# Minibinder design against Hamiltosporidium translation initiation factor 4E

Target, translation initiation factor 4E from Hamiltosporidium: MNILFTTFEITTVNKSGFTKPLNDDFRSTIRHICTLKTIENLGYFLRYLKPIESCESVCDINVFKQGIQPLWEDENNLGGGKWIIKLRKEVGHRLLERLIIHLIKGPFSTTDVNGVVASIRPKFYILSIWTRTCPKTNEVKNIIKEIRNLLKVGNEVEVCFKDNDESLRDNSSFKNTTRYTEN

Starting minibinder: MSKIEEIKEDLAEKRELAEELYDGILKRAKKNGESKEEQFNRAKSVFKAFSSWVPDDLEELLELFKEKLN

Structure prediction before any mutation:
């Protein structure tokens, strides 16, 4: 049996129109791409990941555990948040591949990850790691270390956090984040 | 940088990631008490996944996974 230890669902959201639909309309823009149930499914998805990015100039690509929707209001995401890593476009794809591989191969050691999101924008490539809980003060350093190790990035790359309750209040994943940098 | 050097660097990155996937999956399989046959089947699945991801590098990946299985 060649199944993954955890099944993941891949979805996309097209952001290029910037229309402000009603909440129900916004949910209808989420498109299912595939289910990662087997290791072979992962190989096929990675083959086509670059074409997907190239065809949609402004999009989100979501990779979430089966049963968890890529939405702030999902019960598994309430009380948690996201770790945000903003990248130049040139390196985003390669680091997304690394993030997906590390998500699939096993659980993170420092935090409970629900899923990951690549937010592809005209000038930036943003990676988000969505966690079940917000970090306690004594967890922050180890979580950032794990993230930087798996991405092979140094202290020059800013790692931020925003809880999902704040995202619901200000309707943004990326505004008013908590920054962590090392000196 | 030539296009050939860029392709070589990209392939090296993907081989490294395939190795990390292999190691992570087998470590978890061993922790879960899977038999050697089940572990071997998972190793074959990682090979198939990489061949789908990077079809032009199949021969080099085969040698890498042979070393890991022995």
């Amino acid at each position: 049996m060649n199944i993954l230890f955890t099944t993941f669902e891949i979805t996309t959201v097209n952001k290029s129109g910037f229309t402000k639909p009603l909440n129900d309309d916004f949910r209808s823009t989420i498109r299912h791409i595939c289910t990662l149930k087997t290791i072979e499914n992962l190989g096929y998805f990675l083959r086509y990941l670059k074409p997907i990015e190239s065809c949609e100039s402004v999009c989100d690509i979501n990779v979430f555990k089966q049963g968890i929707q890529p939405l702030w209001e999902d019960e598994n995401n309430l009380g948690g948040g996201k770790w945000i890593i903003k990248l130049r476009k040139e390196v985003g794809h390669r680091l997304l591949e690394r993030l997906i591989i590390h998500l699939i191969k096993g659980p993170f050691s420092t935090t409970d990850v629900n899923g990951v999101v690549a937010s592809i924008r005209p000038k930036f490539y943003i990676l988000s790691i969505w966690t079940r809980t917000c970090p306690k003060t004594n967890e922050v350093k180890n979580i950032i270390k794990e993230i930087r190790n798996l991405l092979k990035v140094g202290n020059e790359v800013e790692v931020c956090f925003k809880d999902n309750d704040e995202s619901l209040r200000d309707n943004s994943s990326f505004k008013n984040t908590t920054r962590y940098t090392e000196n | 940088m030539s296009k050939i050097e860029e392709i070589k660097e990209d392939l090296a990155e993907k081989r490294e990631l395939a190795e990390e996937l292999y190691d992570g999956i087998l470590k978890r399989a061993k922790k879960n008490g899977e038999s050697k046959e089940e572990q071997f089947n998972r190793a074959k699945s990682v090979f198939k996944a990489f061949s789908s991801w990077v079809p032009d590098d199949l021969e080099e990946l085969l040698e890498l996974f042979k070393e890991k299985l022995n």

All structures and effects on binding below were computed, with designs compared by an interface score rather than by experiment.

## 1. L17F, I25S and R42H

The mutant carrying L17F, I25S and R42H was predicted to bind far worse than the starting design. In the original binder, Leu17 lay against the target's Glu97, Arg98 and Ile101, and Ile25 against Phe5 and Ile39. Binder Arg42 rested on Phe5 and hydrogen-bonded to the target's Ile3 backbone. With all three replaced, no reliable bound arrangement emerged, and the loss could not be traced to any one substitution.

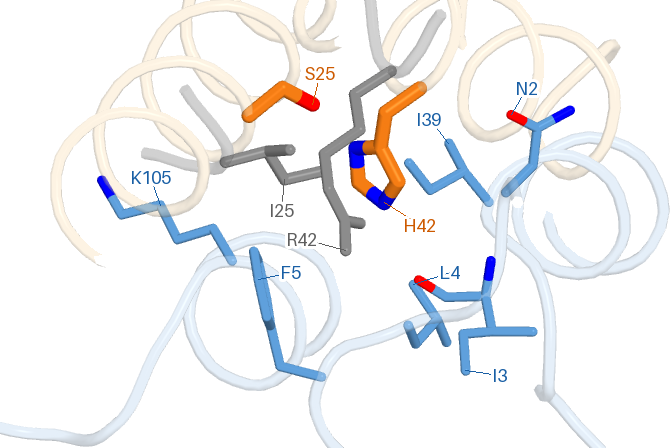
R42H and I25S are overlaid on the earlier pose near target Ile3, Phe5 and Ile39, with old side chains in gray, new ones in orange and target residues in blue. Each close-up shows one of several predicted models, with close polar atoms joined by dashes; the text follows the consensus of the predictions, so the two can differ.

## 2. L17R, E34M and K48E

Combining L17R, E34M and K48E gave a far poorer predicted binder than the start. Its placement was too uncertain to read contacts, but charge may have mattered. Arginine replaced a leucine that had packed against the target's positive Arg98, and glutamate replaced a lysine that had rested on the target's negative Glu40. The binder's loop residue Glu34 had only grazed target Phe5.

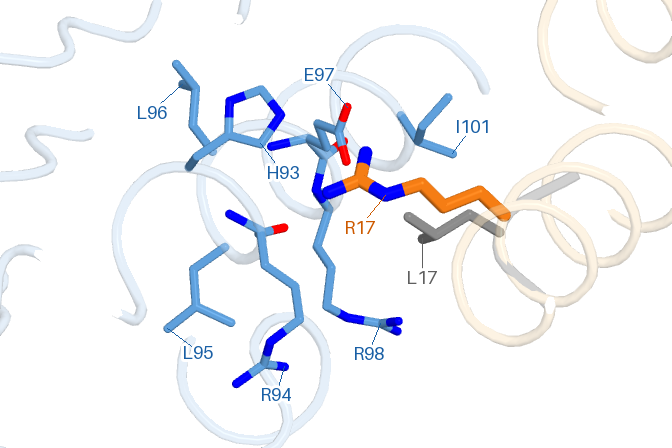
L17R is overlaid on the earlier pose beside target Glu97, Arg98 and Ile101.

## 3. E13Y, L17S and R28K

With E13Y, L17S and R28K, the modelled interface deteriorated relative to the start. Binder Tyr13 exchanged glutamate's salt bridges to target Arg94 and Arg98 for packing against both and a hydrogen bond to the Arg94 backbone. Ser17 hydrogen-bonded to Arg98 but lost all of leucine's packing, while Lys28 no longer lay on target Phe5.

The binder also shifted, its Leu21 leaving target Leu42 and Lys105 for Ile39. A small polar residue at 17 may have been unable to hold the first helix in place.

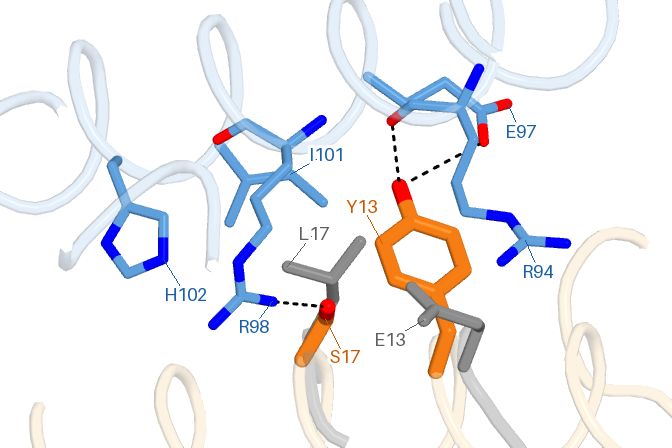
E13Y and L17S are shown with target Arg94, Glu97, Arg98 and Ile101.

## 4. K14T, R42L and V46A

The K14T, R42L and V46A mutant was far inferior to the start by the score, and could not be placed reliably on the target. Binder Lys14 had scarcely reached target Glu97, so the two changes in the second helix were likelier causes. Leucine could not reproduce Arg42's side-chain hydrogen bond to the target's Ile3 backbone, and alanine offered less surface than Val46 to target Ile39.

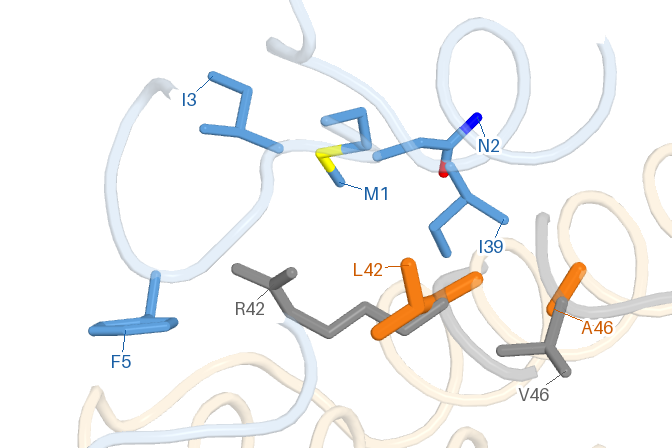
R42L and V46A are shown near target Ile3, Phe5 and Ile39.

## 5. K14R and R42M

Pairing K14R with R42M produced a poorer predicted binder than the start. The binder's Arg14 gained a salt bridge to target Glu97. Its Met42, however, only brushed target Asn2 and Ile39, giving up arginine's contacts with Ile3 and Phe5, and binder Ile25 also came off Phe5. The new ion pair apparently did not make up for the looser hold on the target's N-terminal loop.

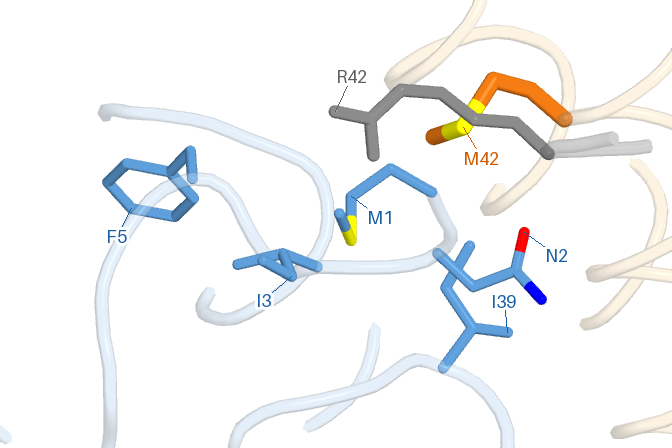
R42M is shown beside target Asn2, Ile3, Phe5 and Ile39.

## 6. E9A, E13F and N41S

The mutant with E9A, E13F and N41S was predicted to bind better than the start, and became the best design so far. In the binder's first helix, Phe13 replaced two salt bridges with packing against target Arg94, Glu97 and Arg98. Although charged at their tips, these side chains have hydrocarbon stems that can support an aromatic ring.

Binder Asp10 took over the salt bridge to Arg94, while Glu20 lost its links to target Arg98 and His102, and Leu21 its contact with Ile101. Positions 9 and 41 made little or no contact before or after, leaving Phe13 the likeliest, though unisolated, contributor.

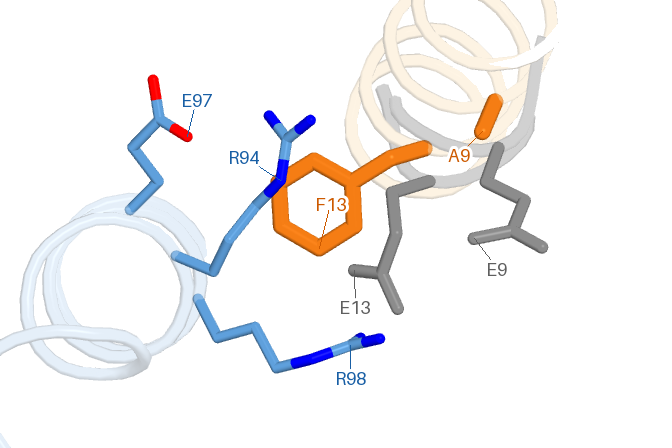
E13F and E9A are shown with target Arg94, Glu97 and Arg98.

## 7. R28Q, R42Y and S45A

Adding R28Q, R42Y and S45A improved the modelled interface again, and all three were carried forward. In the preceding design, binder Arg42 had only skimmed the target's N-terminus, whereas Tyr42 packed against target Phe5 and Ile39. Ala45 gave up serine's hydrogen bonds to target Asn2 and Glu40, but kept touching Asn2 and reached Ile39.

Binder Gln28 stayed on Phe5 without arginine's hydrogen bond to the target's Lys105 backbone, and Ile25 regained Phe5. Together, the changes suggested that covering this hydrophobic patch was worth more than the lost hydrogen bonds.

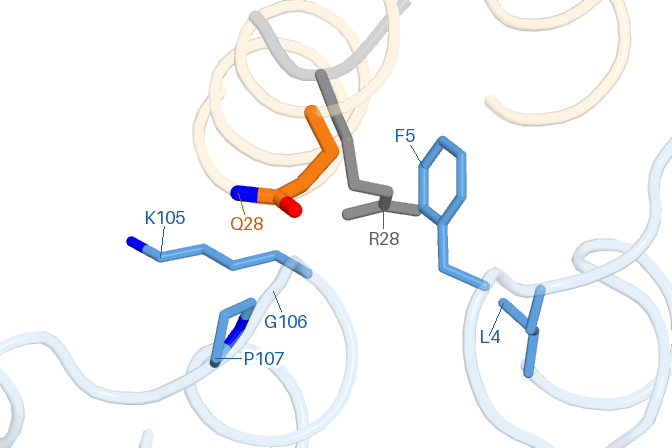
R28Q is shown near target Phe5, Lys105 and Gly106.

## 8. E34Y and P55E

The E34Y and P55E mutant was superior by the score and replaced the best design so far. From the binder's loop, Tyr34 packed on target Phe5, which glutamate had hardly reached. In the second helix, Glu55 kept proline's contact with target Arg47 and added a salt bridge.

Binder Asn32 also settled on Phe5 and Tyr42 hydrogen-bonded to the target's Ile3 backbone, although Ser52 left target Gly43 and Tyr44. Both substitutions complemented their partners, and either could have supplied the gain.

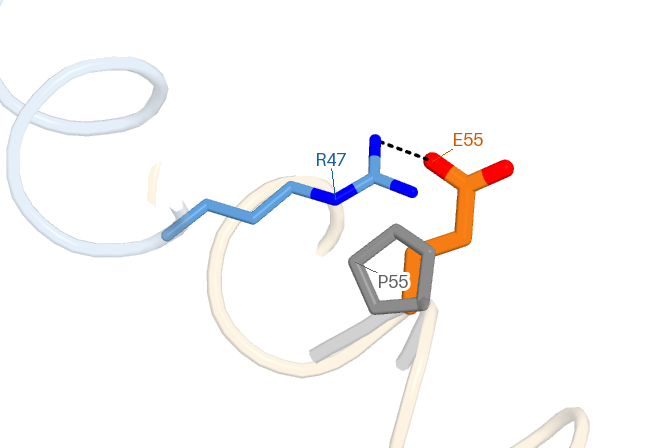
P55E is shown beside target Arg47.

## 9. F50M and W53K

F50M together with W53K was predicted to bind worse than the best design so far, mutant 8. Binder Trp53 had both packed against target Leu46 and Glu97 and hydrogen-bonded to Glu97. Lysine formed a salt bridge to Glu97 but lost the packing, and Met50, replacing a residue without steady target contact, only grazed Leu46. Charge pairing seemed an inadequate replacement for the broad indole ring.

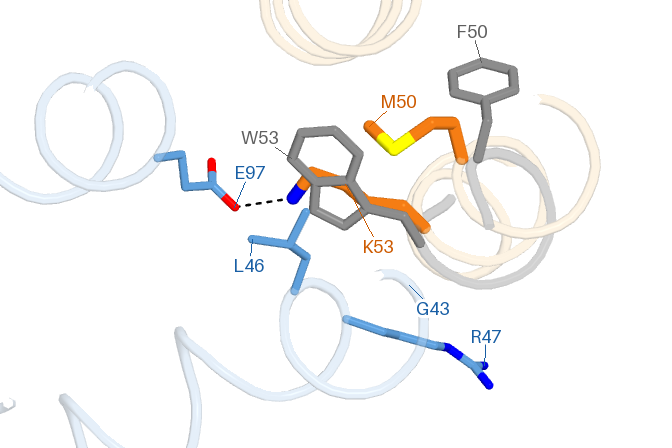
W53K and F50M are shown with target Leu46, Arg47 and Glu97.

## 10. N32E and W53K

With N32E and W53K, the modelled interface deteriorated sharply from that of mutant 8. Binder Glu32 lay on target Phe5 as asparagine had. Lys53 paired with target Glu97 and hydrogen-bonded to the Leu46 backbone, but again lacked tryptophan's packing. Binder Ala49 also left target Ile39, and Glu55 lost Arg47. This second decline with W53K pointed to the tryptophan as a support for the second helix.

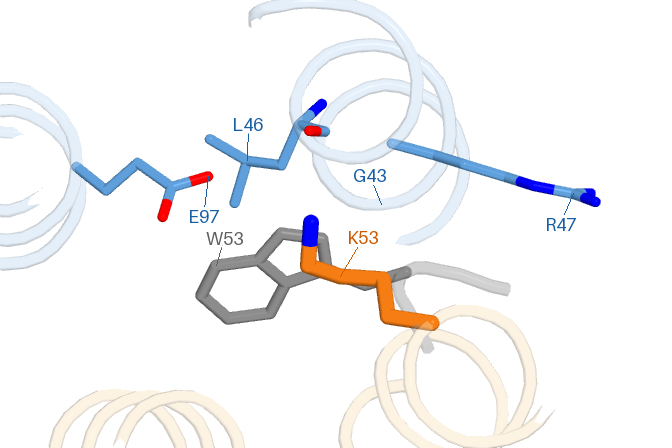
W53K is shown among target Gly43, Leu46, Arg47 and Glu97.

## 11. E20T and N32E

The E20T and N32E mutant was about level with the best design so far by the score, and was not adopted. Binder Thr20 traded a salt bridge to target Lys105 for packing against Ile101, His102 and Lys105. Glu32 remained on target Phe5, though binder Ile25 slipped off it. N32E was thus tolerated here, which further implicated W53K in the previous decline.

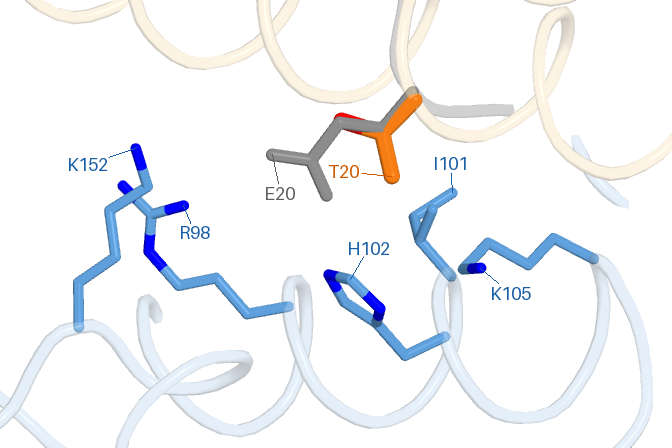
E20T is shown near target Ile101, His102 and Lys105.

## 12. F13L, L21F and D56N

Introducing F13L, L21F and D56N made a far poorer predicted binder than mutant 8. Binder Leu13 touched only target Arg94, losing phenylalanine's reach to Glu97 and Arg98. Asn56 replaced a salt bridge to target Arg47 with hydrogen bonds and packing.

Binder Phe21 kept leucine's contacts with target Leu42, Ile101 and Lys105 and added Ile104, but nearby Ile25 lost target Ile39. The bulkier ring may have disturbed the fit, although the contacts did not single out a cause.

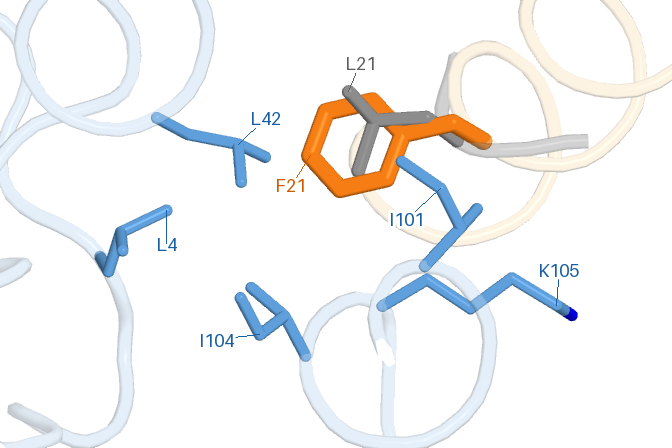
L21F is shown among target Leu42, Ile101, Ile104 and Lys105.

## 13. D10E, K14R and N32E

The mutant bearing D10E, K14R and N32E was inferior to the best design so far by the score. Binder Glu10 retained the salt bridge to target Arg94 but came close to the negative Glu97. Arg14 paired with Glu97 but approached the target's positive Lys50, while Glu32 stayed on Phe5. Repulsion at the two lengthened side chains plausibly outweighed the added salt bridges, including one from binder Glu20 to target Arg98.

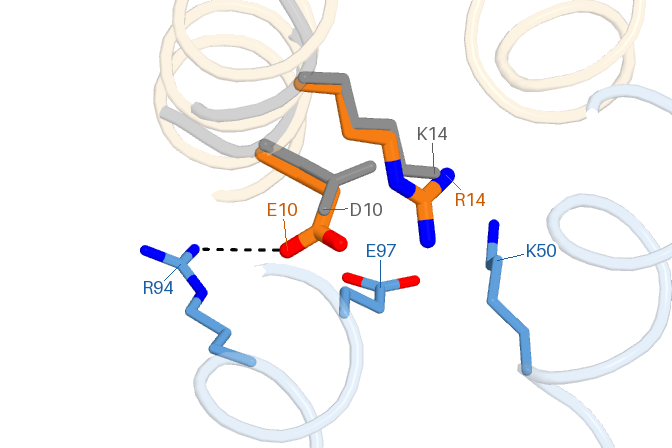
D10E and K14R are shown with target Lys50, Arg94 and Glu97.

## 14. E16M, G24N and W53F

E16M, G24N and W53F together were predicted to bind far worse than mutant 8, with no dependable pose. Methionine could not form binder Glu16's salt bridges to target Arg98 and Lys152, and phenylalanine lacked the ring NH with which Trp53 could bond to target Glu97. Asparagine also added bulk where Gly24 had just touched target Lys105. Any of these could have contributed.

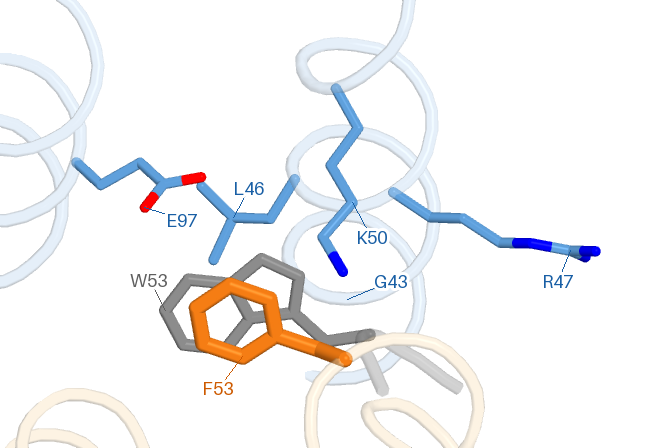
W53F is shown near target Leu46, Arg47 and Glu97.

## 15. E20M, L21V and Y42H

The modelled interface deteriorated greatly when E20M, L21V and Y42H were made in the best design so far, and the binder's position became uncertain. Methionine removed the charge that had paired with target Lys105. Valine shortened the side chain that had reached target Leu42 and Ile101, and histidine put a smaller, more polar ring where tyrosine had spanned target Asn2, Ile3, Phe5 and Ile39. Two hydrophobic contact sites may have been weakened at once.

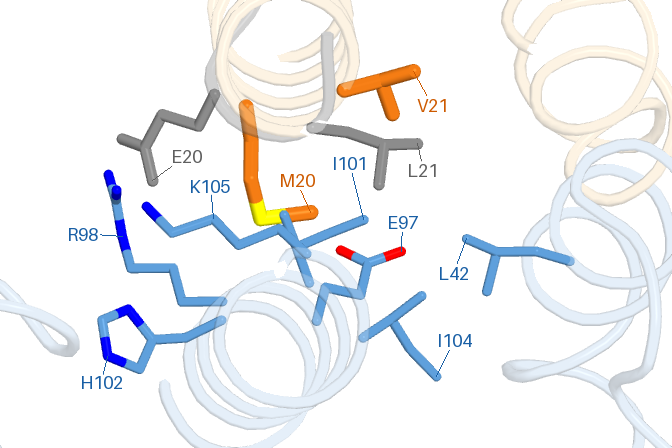
E20M and L21V are overlaid on the earlier pose near target Leu42, Ile101 and Lys105.

## 16. N32H, Y42F and V46I

The N32H, Y42F and V46I mutant was predicted to bind about as well as mutant 8, which was retained. Binder His32 stayed on target Phe5, and Ile46 on target Ile39. Phe42 preserved all of tyrosine's packing; it lost the hydrogen bond to target Ile3, while its backbone made one to Asn2. The ring therefore seemed more important than the hydroxyl.

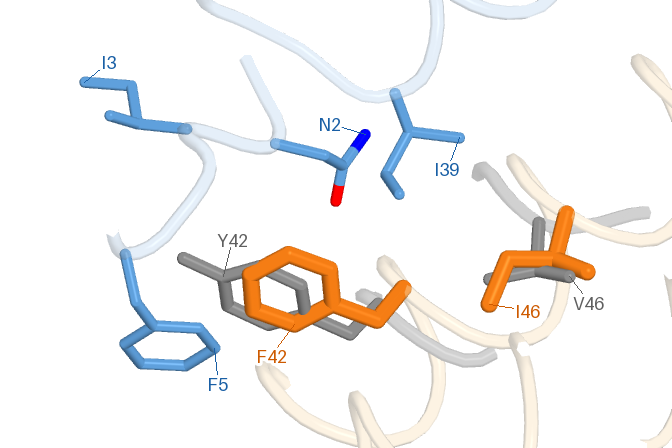
Y42F and V46I are shown with target Asn2, Ile3, Phe5 and Ile39.

## 17. I4A and L69I

I4A and L69I left the modelled interface essentially as good as mutant 8's, and were not kept. Both positions lay near the binder's ends, with no persistent target contact before or after. The only new contact was a hydrogen bond from the binder's Tyr42 backbone to target Asn2.

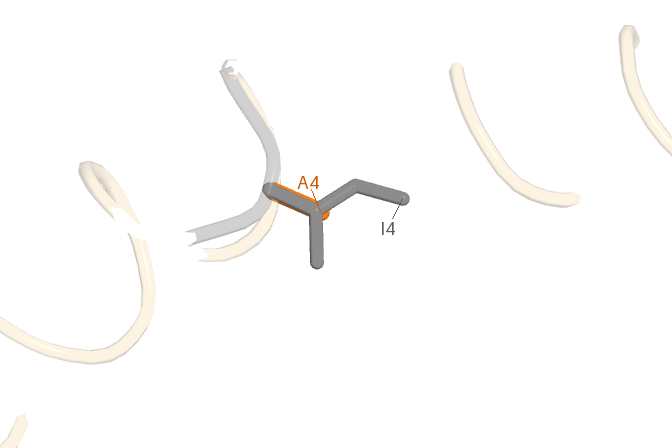
I4A is shown, with no target residue near enough to draw.

## 18. L17Y, E20Q and L21Y

The L17Y, E20Q and L21Y mutant was far inferior to the best design so far by the score, and had no trustworthy placement. Both binder leucines had packed against target Ile101, where two larger, hydroxyl-bearing rings may not have fitted. Glutamine also removed the charge behind binder Glu20's salt bridge to target Lys105.

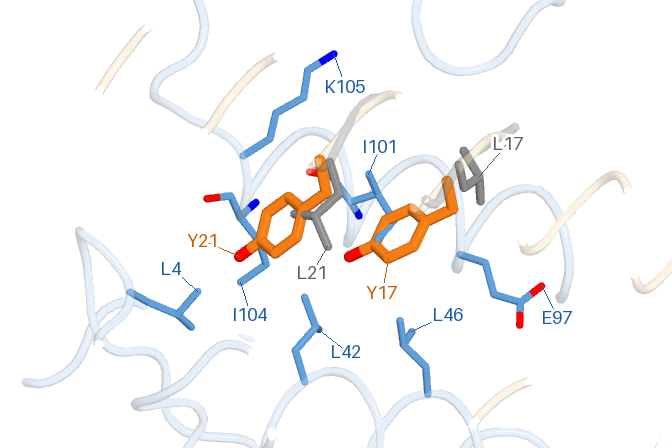
L21Y and L17Y are overlaid on the earlier pose near target Leu42, Glu97, Ile101 and Lys105.

## The final design and what the predictions favored

Mutant 8 was the best overall, with a confidently modelled interface, and was predicted to bind far better than the start. It carried E9A, E13F, R28Q, E34Y, N41S, R42Y, S45A and P55E.

Final sequence: MSKIEEIKADLAFKRELAEELYDGILKQAKKNGYSKEEQFSYAKAVFKAFSSWVEDDLEELLELFKEKLN

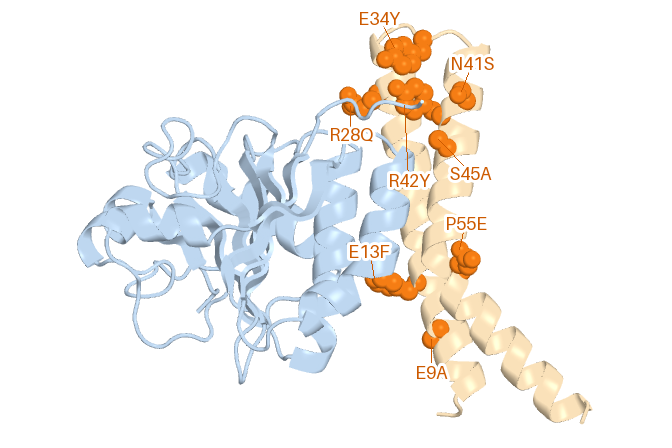
The final complex is shown with the target in pale blue, the binder in pale orange and the side chains changed from the start as orange spheres.

Along the target helix bearing Arg94 to Lys105, the predictions favored phenylalanine at binder position 13 and leucines at 17 and 21. Every mutant replacing either leucine was a poorer predicted binder, although all carried other substitutions too. Binder Trp53 supplied both packing on target Leu46 and a hydrogen bond to Glu97, and designs with lysine or phenylalanine there fared worse.

Around target Phe5 and Ile39, the predictions favored broad hydrophobic cover: tyrosine or phenylalanine at binder position 42, supported by Ile25, Tyr34, Ala45, Ala49 and valine or isoleucine at 46. Acidic binder residues suited the basic rim, with Asp10 meeting target Arg94, Glu16 meeting Arg98 and Lys152, and Glu55 and Asp56 meeting Arg47. Binder positions 20 and 32 tolerated some variation.

The changes to avoid, by these predictions, were resizing the two central leucines, putting histidine, leucine or methionine at 42, lengthening charged side chains toward like charges, and giving up Trp53's packing for a salt bridge.